Mutating a minibinder against a DUF1857 family protein

The target is a DUF1857 family protein from Pseudomonadota.

Target sequence: MIYVAKEVSANEGVPAGQPKLRRSDIWKGLVMKAENALPFVPGMAKCNVVSRTPNGLVRDIVFRGEDARERITFHPENKVVFVRESGNVDGFIVNEVLGSDDDLRLRFSFALQLVDAPSDSTQEREFREIMERDYVKAVEATLGAIRKMVADPQYAKQRETVP

Starting minibinder: MSSDLKEFLELAKELAPKFPKRHERVADQMIKDIKEADENGDEERKKLIIMELFMDFLVDFEEHKEKAGLDEKDLEKLERLAKKLLQ

Backbone model:
Amino acid sequence: MIYVAKEVSANEGVPAGQPKLRRSDIWKGLVMKAENALPFVPGMAKCNVVSRTPNGLVRDIVFRGEDARERITFHPENKVVFVRESGNVDGFIVNEVLGSDDDLRLRFSFALQLVDAPSDSTQEREFREIMERDYVKAVEATLGAIRKMVADPQYAKQRETVP
Amino acid sequence: MSSDLKEFLELAKELAPKFPKRHERVADQMIKDIKEADENGDEERKKLIIMELFMDFLVDFEEHKEKAGLDEKDLEKLERLAKKLLQ
């Protein structure tokens, strides 16, 4: 099984004149990624929501040529959980919002295994390398999209007028 | 193996069969990997996997809490043990 956990600051090193991200801003971006992963995840060829509930969704994906079903659970402004329910990979991915507004952090973690390859196999090592690289890119793309959204003047105006 | 780690893994092993088989397989592999990390003295890896195993139960508990034998007290006990082990 492969394990990753990485934590990044939402607002550390943000250039002067750019707005700080709020918990709700990050949450909106995490929901957008859960609903459509194509702009965010390298190797994702299809991402189709097949059912919805108040607290989650089920999506069918094609990732690096492999079909899978994922169950996604939303814990609003806290975390999104992605559980593999079919396909060549078992396990889960978690995207978390941690800390207070003064110290917002995102924690991105996974625990994944190949169904048909043993631990410490060549296939598992190759899978680890791909997933670790693609995960960093997905985190950067997610934060980039959130910062773009928050920099939009219409969004910033709405954010100031929310009761 | 410490007594807190033994208790955590025994409780996790007891709870895992109450979830769907894909979750049970994931939990069983994590239990094995925690034991291996403990035997090897790999404290960072051990703590990482303990956190991931607790997360596996936390997120799946809400999905399956209506099933027979699932009790919030078991999740609370897992949480207490995980917090001690992650210090």

All structures and binding outcomes here come from prediction, not experiment.

What does p.Ile49Phe do in the binder's third helix? Result: a large predicted loss, so the starting design remains the parent, the best design so far. Ile49 rests against target Tyr3. The variant cannot be placed reliably on the target, so its contacts are unknown, but a rigid ring may be too bulky here.

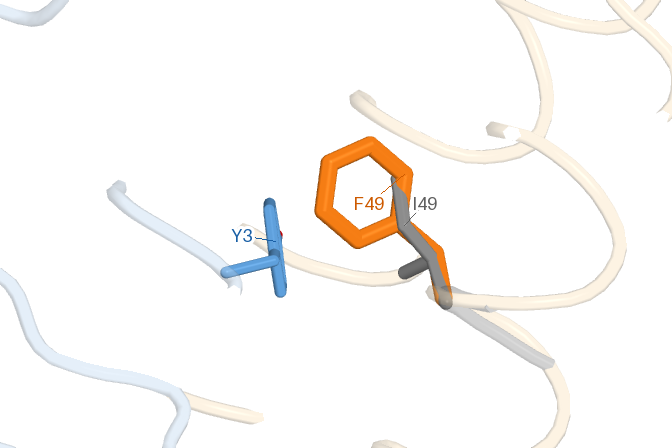
The p.Ile49Phe variant laid onto the parent's pose, with the old side chain gray, the new one orange and target Tyr3 blue. In every panel, a dashed line is a polar contact in that particular model; the text follows the consensus of the predictions, so the two can differ.

How does p.Asp56Tyr fare on the same helix? Result: it ranks better and becomes the parent. Both side chains meet target Phe92, but an aromatic ring probably suits that nonpolar neighbor better than a carboxylate does. The gain comes despite binder Met51 losing contact with target Arg107.

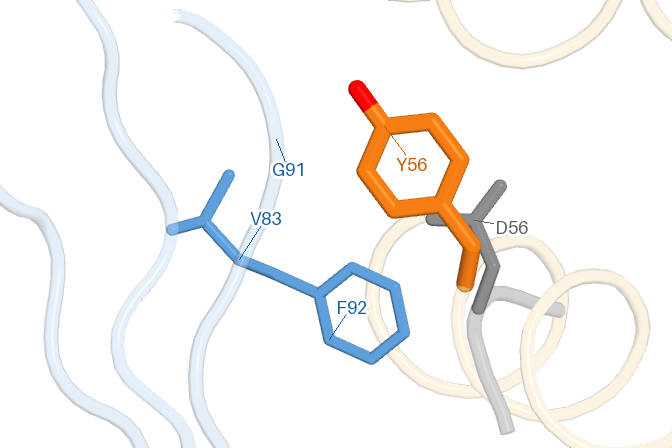
Mutation p.Asp56Tyr with target Val83, Gly91 and Phe92.

What if p.Arg45Gln removes a charge from helix 3? Result: the ranking holds level, and Arg45 stays. Arginine lies against target Tyr3 but also near the like-charged target Arg128. Glutamine avoids that repulsion while only grazing Tyr3, so the effects may cancel.

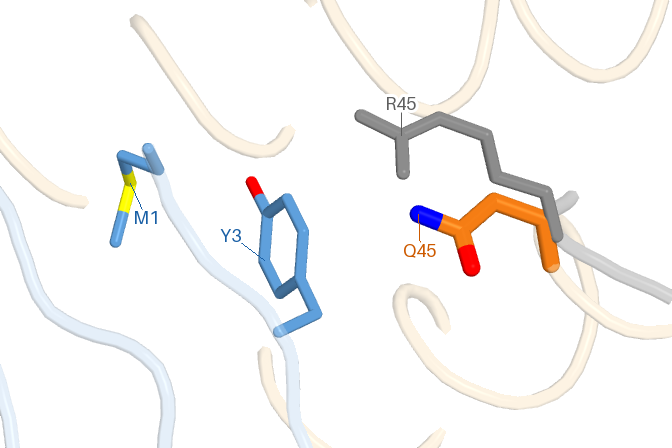
Mutation p.Arg45Gln with target Met1 and Tyr3.

One turn along, what comes of p.Leu48Gln? Result: no predicted change, and the parent stands. Leucine only brushes target Tyr3, Ala5 and Arg107, and glutamine touches Tyr3, Val4 and Ala5 just as lightly, so little seems to be at stake.

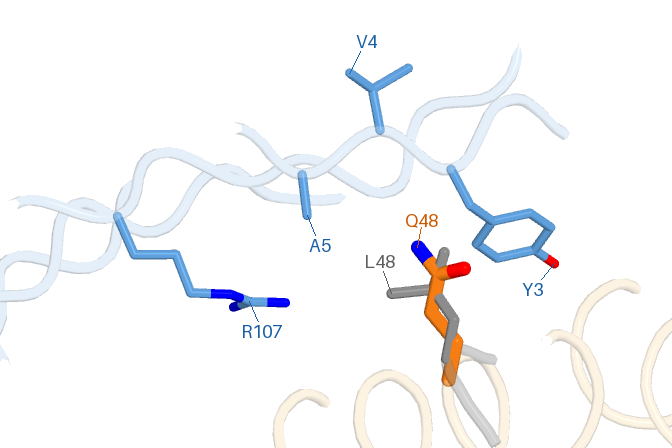
Mutation p.Leu48Gln with target Tyr3, Val4, Ala5 and Arg107.

Does p.Glu63Gln, further down helix 3, matter? Result: it ranks about the same and is set aside. Glutamine keeps the contact with target Arg71 but gives up the salt bridge, which apparently contributes little.

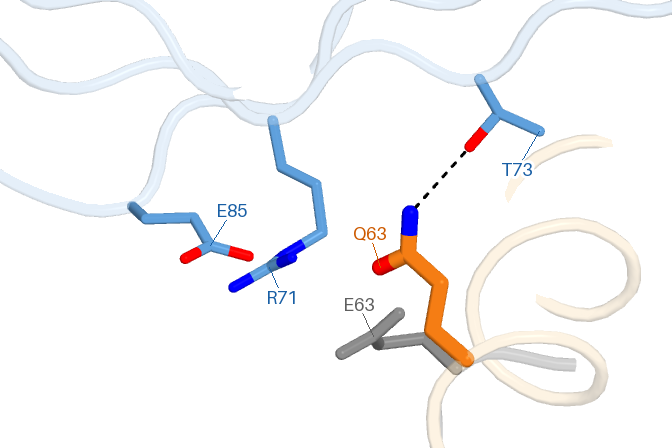
Mutation p.Glu63Gln with target Arg71, Thr73 and Glu85.

What happens when p.Leu58Glu adds a charge to helix 3? Result: the modelled interaction gets stronger, and the mutation is carried forward. Leucine had no consistent target partner, whereas glutamate forms a salt bridge with target Lys79, the likely source of the gain. Nearby, binder Met55 trades target Lys79 for Val94, binder Tyr56 reaches target Gly91, and binder Glu63 loses its bridge to target Arg71.

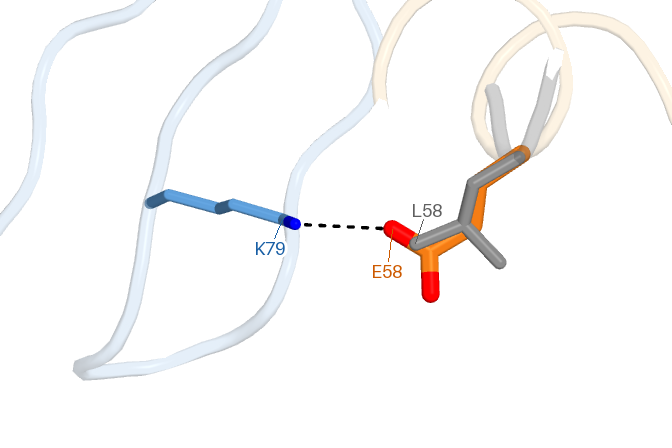
Mutation p.Leu58Glu with target Lys79.

And the opposite exchange on that helix, p.Glu52Leu? Result: it is superior by the score and joins the parent. Glutamate touched target Phe92 and Ala111 and hydrogen-bonded to Ser109. Leucine keeps only Phe92, while binder Met30 picks up Ala111 and binder Val59 meets target Thr73. Removing a charge from this nonpolar patch plausibly outweighs the lost hydrogen bond.

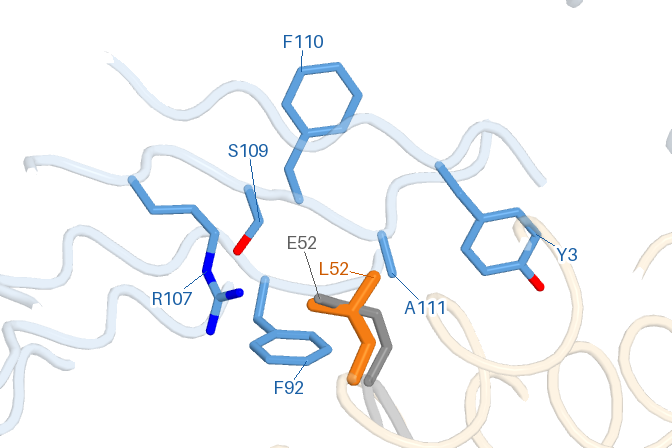
Mutation p.Glu52Leu with target residues including Phe92, Ser109 and Ala111.

How does p.Met55His do in the middle of helix 3? Result: a tie, so Met55 remains. Methionine lies against target Phe92 and Val94. Histidine keeps Val94 and hydrogen-bonds to target Lys79 and Glu96, but these bonds may only repay the cost of taking polar groups out of water.

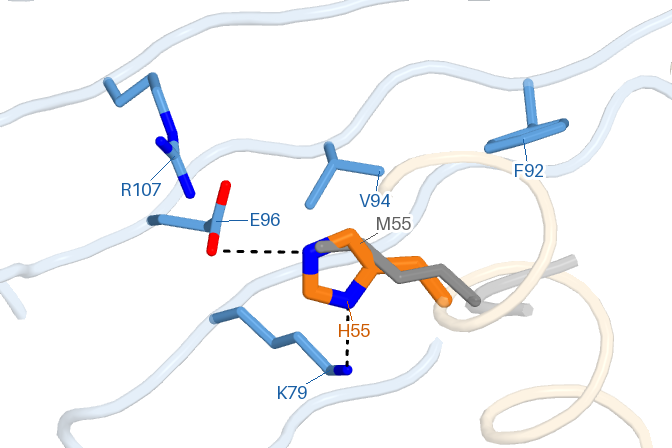
Mutation p.Met55His with target residues including Lys79, Phe92, Val94 and Glu96.

Does a larger ring on helix 3, p.His64Tyr, change anything? Result: the calculation has no preference, and His64 stays. Histidine makes no lasting target contact and tyrosine merely skims target Arg71, suggesting a peripheral position.

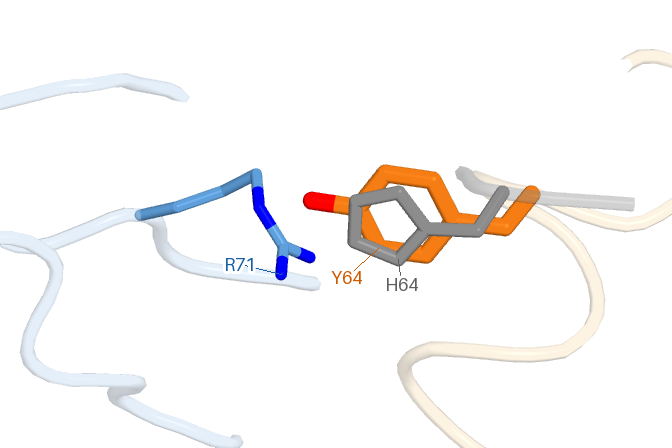
Mutation p.His64Tyr with target Arg71.

What about a longer, polar side chain on that helix, p.Val59Gln? Result: neither a predicted gain nor a loss, so valine is kept. Valine touches target Thr73, Val81 and Val83. Glutamine retains Val81 and hydrogen-bonds to target Thr73 and His75, seemingly an even trade of nonpolar contact for polar bonds.

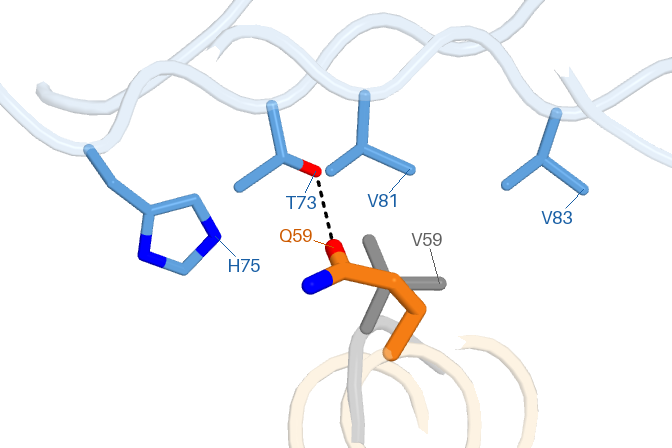
Mutation p.Val59Gln with target Thr73, His75, Val81 and Val83.

Next door, what does the charge reversal p.Asp60Lys bring? Result: a predicted gain, and a new parent. Aspartate hardly reached target Val83, while lysine settles against it. Binder Tyr56 also gains Val83 as binder Val59 loses it, and binder Val26 and Met55 reach target Phe92 and Glu96, respectively. Lysine's long hydrocarbon stem may suit valine better, though this step does not separate shape from charge.

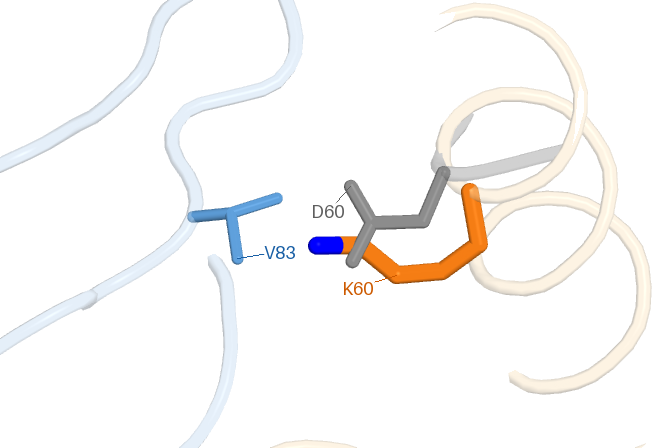
Mutation p.Asp60Lys with target Val83.

Back at position 45, how does p.Arg45Met compare? Result: it ranks level with the parent and is not kept. Methionine leans on target Tyr3 as arginine does. Together with the glutamine step, this suggests the positive charge is dispensable.

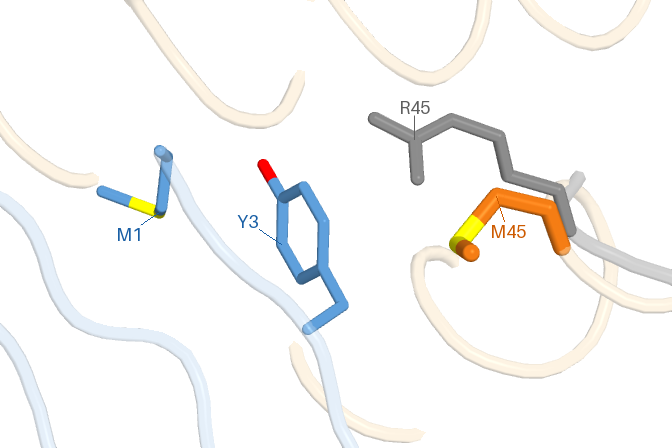
Mutation p.Arg45Met with target Met1 and Tyr3.

Over on helix 2, what does p.Gln29Ser do? Result: the modelled interaction is about as strong, and Gln29 stays. Glutamine's contacts with target Met1 and Gln113 give way to a serine hydrogen bond with Gln113, which may compensate for the shorter reach.

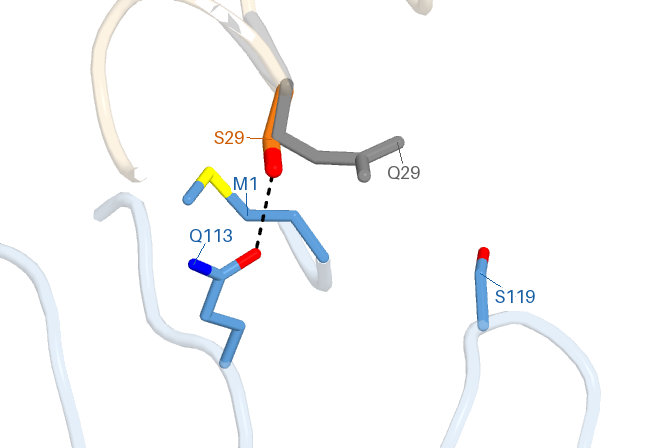
Mutation p.Gln29Ser with target Met1, Gln113 and Ser119.

What if p.Met51Trp adds bulk to helix 3? Result: it is equivalent by the score, leaving the parent unchanged. Methionine touches target Arg107, whereas tryptophan hydrogen-bonds to target Glu96. Binder Leu48 also loses target Tyr3, perhaps offsetting the new bond.

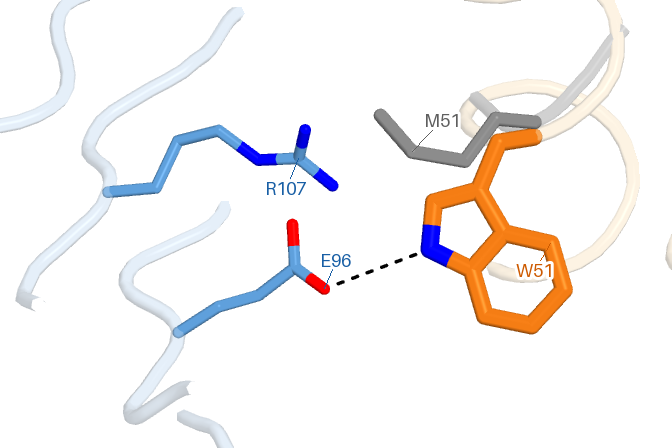
Mutation p.Met51Trp with target Glu96 and Arg107.

How does position 56 respond to p.Tyr56Met? Result: the ranking hardly moves, and tyrosine is retained. Methionine loses target Val83 but keeps Phe92, while binder His23 takes up Val83. The earlier gain over aspartate therefore probably reflects an uncharged, largely nonpolar side chain more than a need for a ring.

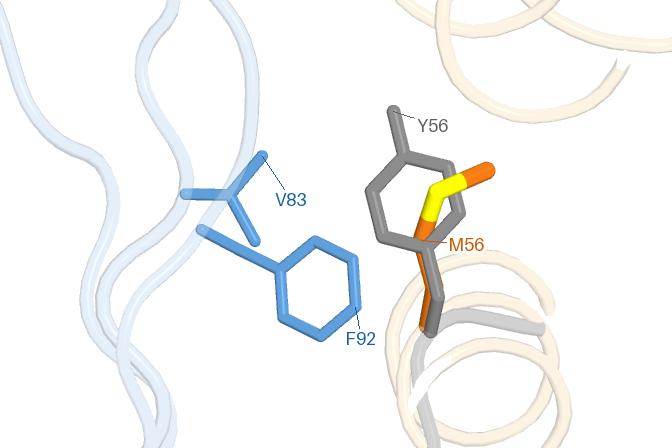
Mutation p.Tyr56Met with target Val83 and Phe92.

What does a hydroxyl do at position 59, through p.Val59Thr? Result: the calculation rates the two alike, so Val59 stays. Similar in shape to valine, threonine keeps the contacts with target Thr73 and Val81 and adds a hydrogen bond to His75. As with glutamine, extra bonding here brings no predicted benefit.

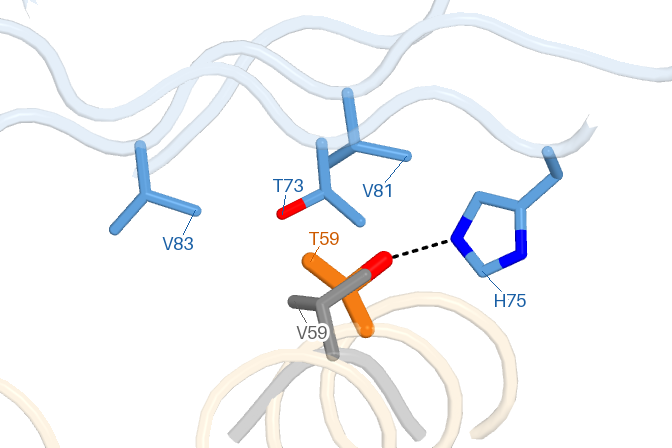
Mutation p.Val59Thr with target Thr73, His75, Val81 and Val83.

The best design overall carries p.Glu52Leu + p.Asp56Tyr + p.Leu58Glu + p.Asp60Lys. It ranks far better than the start, and its interface is predicted with confidence.

Final sequence: MSSDLKEFLELAKELAPKFPKRHERVADQMIKDIKEADENGDEERKKLIIMLLFMYFEVKFEEHKEKAGLDEKDLEKLERLAKKLLQ

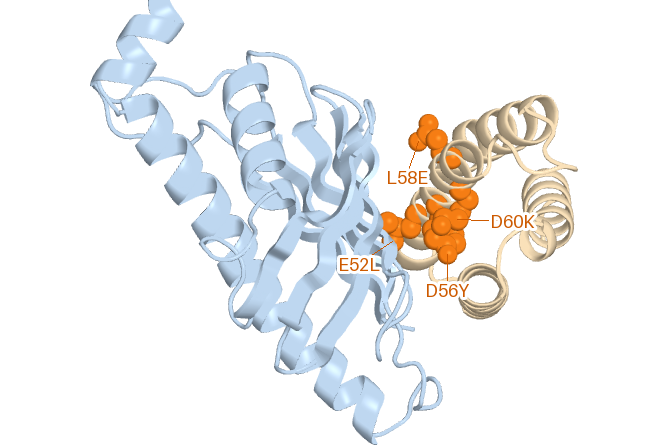
The whole final complex, with the target pale blue, the binder pale orange and side chains that differ from the start as orange spheres.

The predictions favor a binder that covers the nonpolar face of the target's strands. Binder Val26, Met30, Leu52 and Tyr56 surround target Phe92, while binder Met30, Arg45, Leu48 and Ile49 meet target Tyr3. Positions 52 and 56 do better with largely nonpolar side chains than with acids, and position 60 prefers lysine to aspartate beside target Val83.

Around that core, the models favor glutamate at binder position 58, paired with target Lys79. Binder Arg22 and Arg25 form salt bridges with target Asp90, and binder Asp33 hydrogen-bonds to target Tyr3, though no step tests these. Binder positions 29, 45, 48, 51, 55, 59, 63 and 64 tolerate the alternatives tried, and added hydrogen bonds alone bring no predicted gain. The predictions argue against acids beside target Phe92 and, most strongly, against phenylalanine in place of binder Ile49.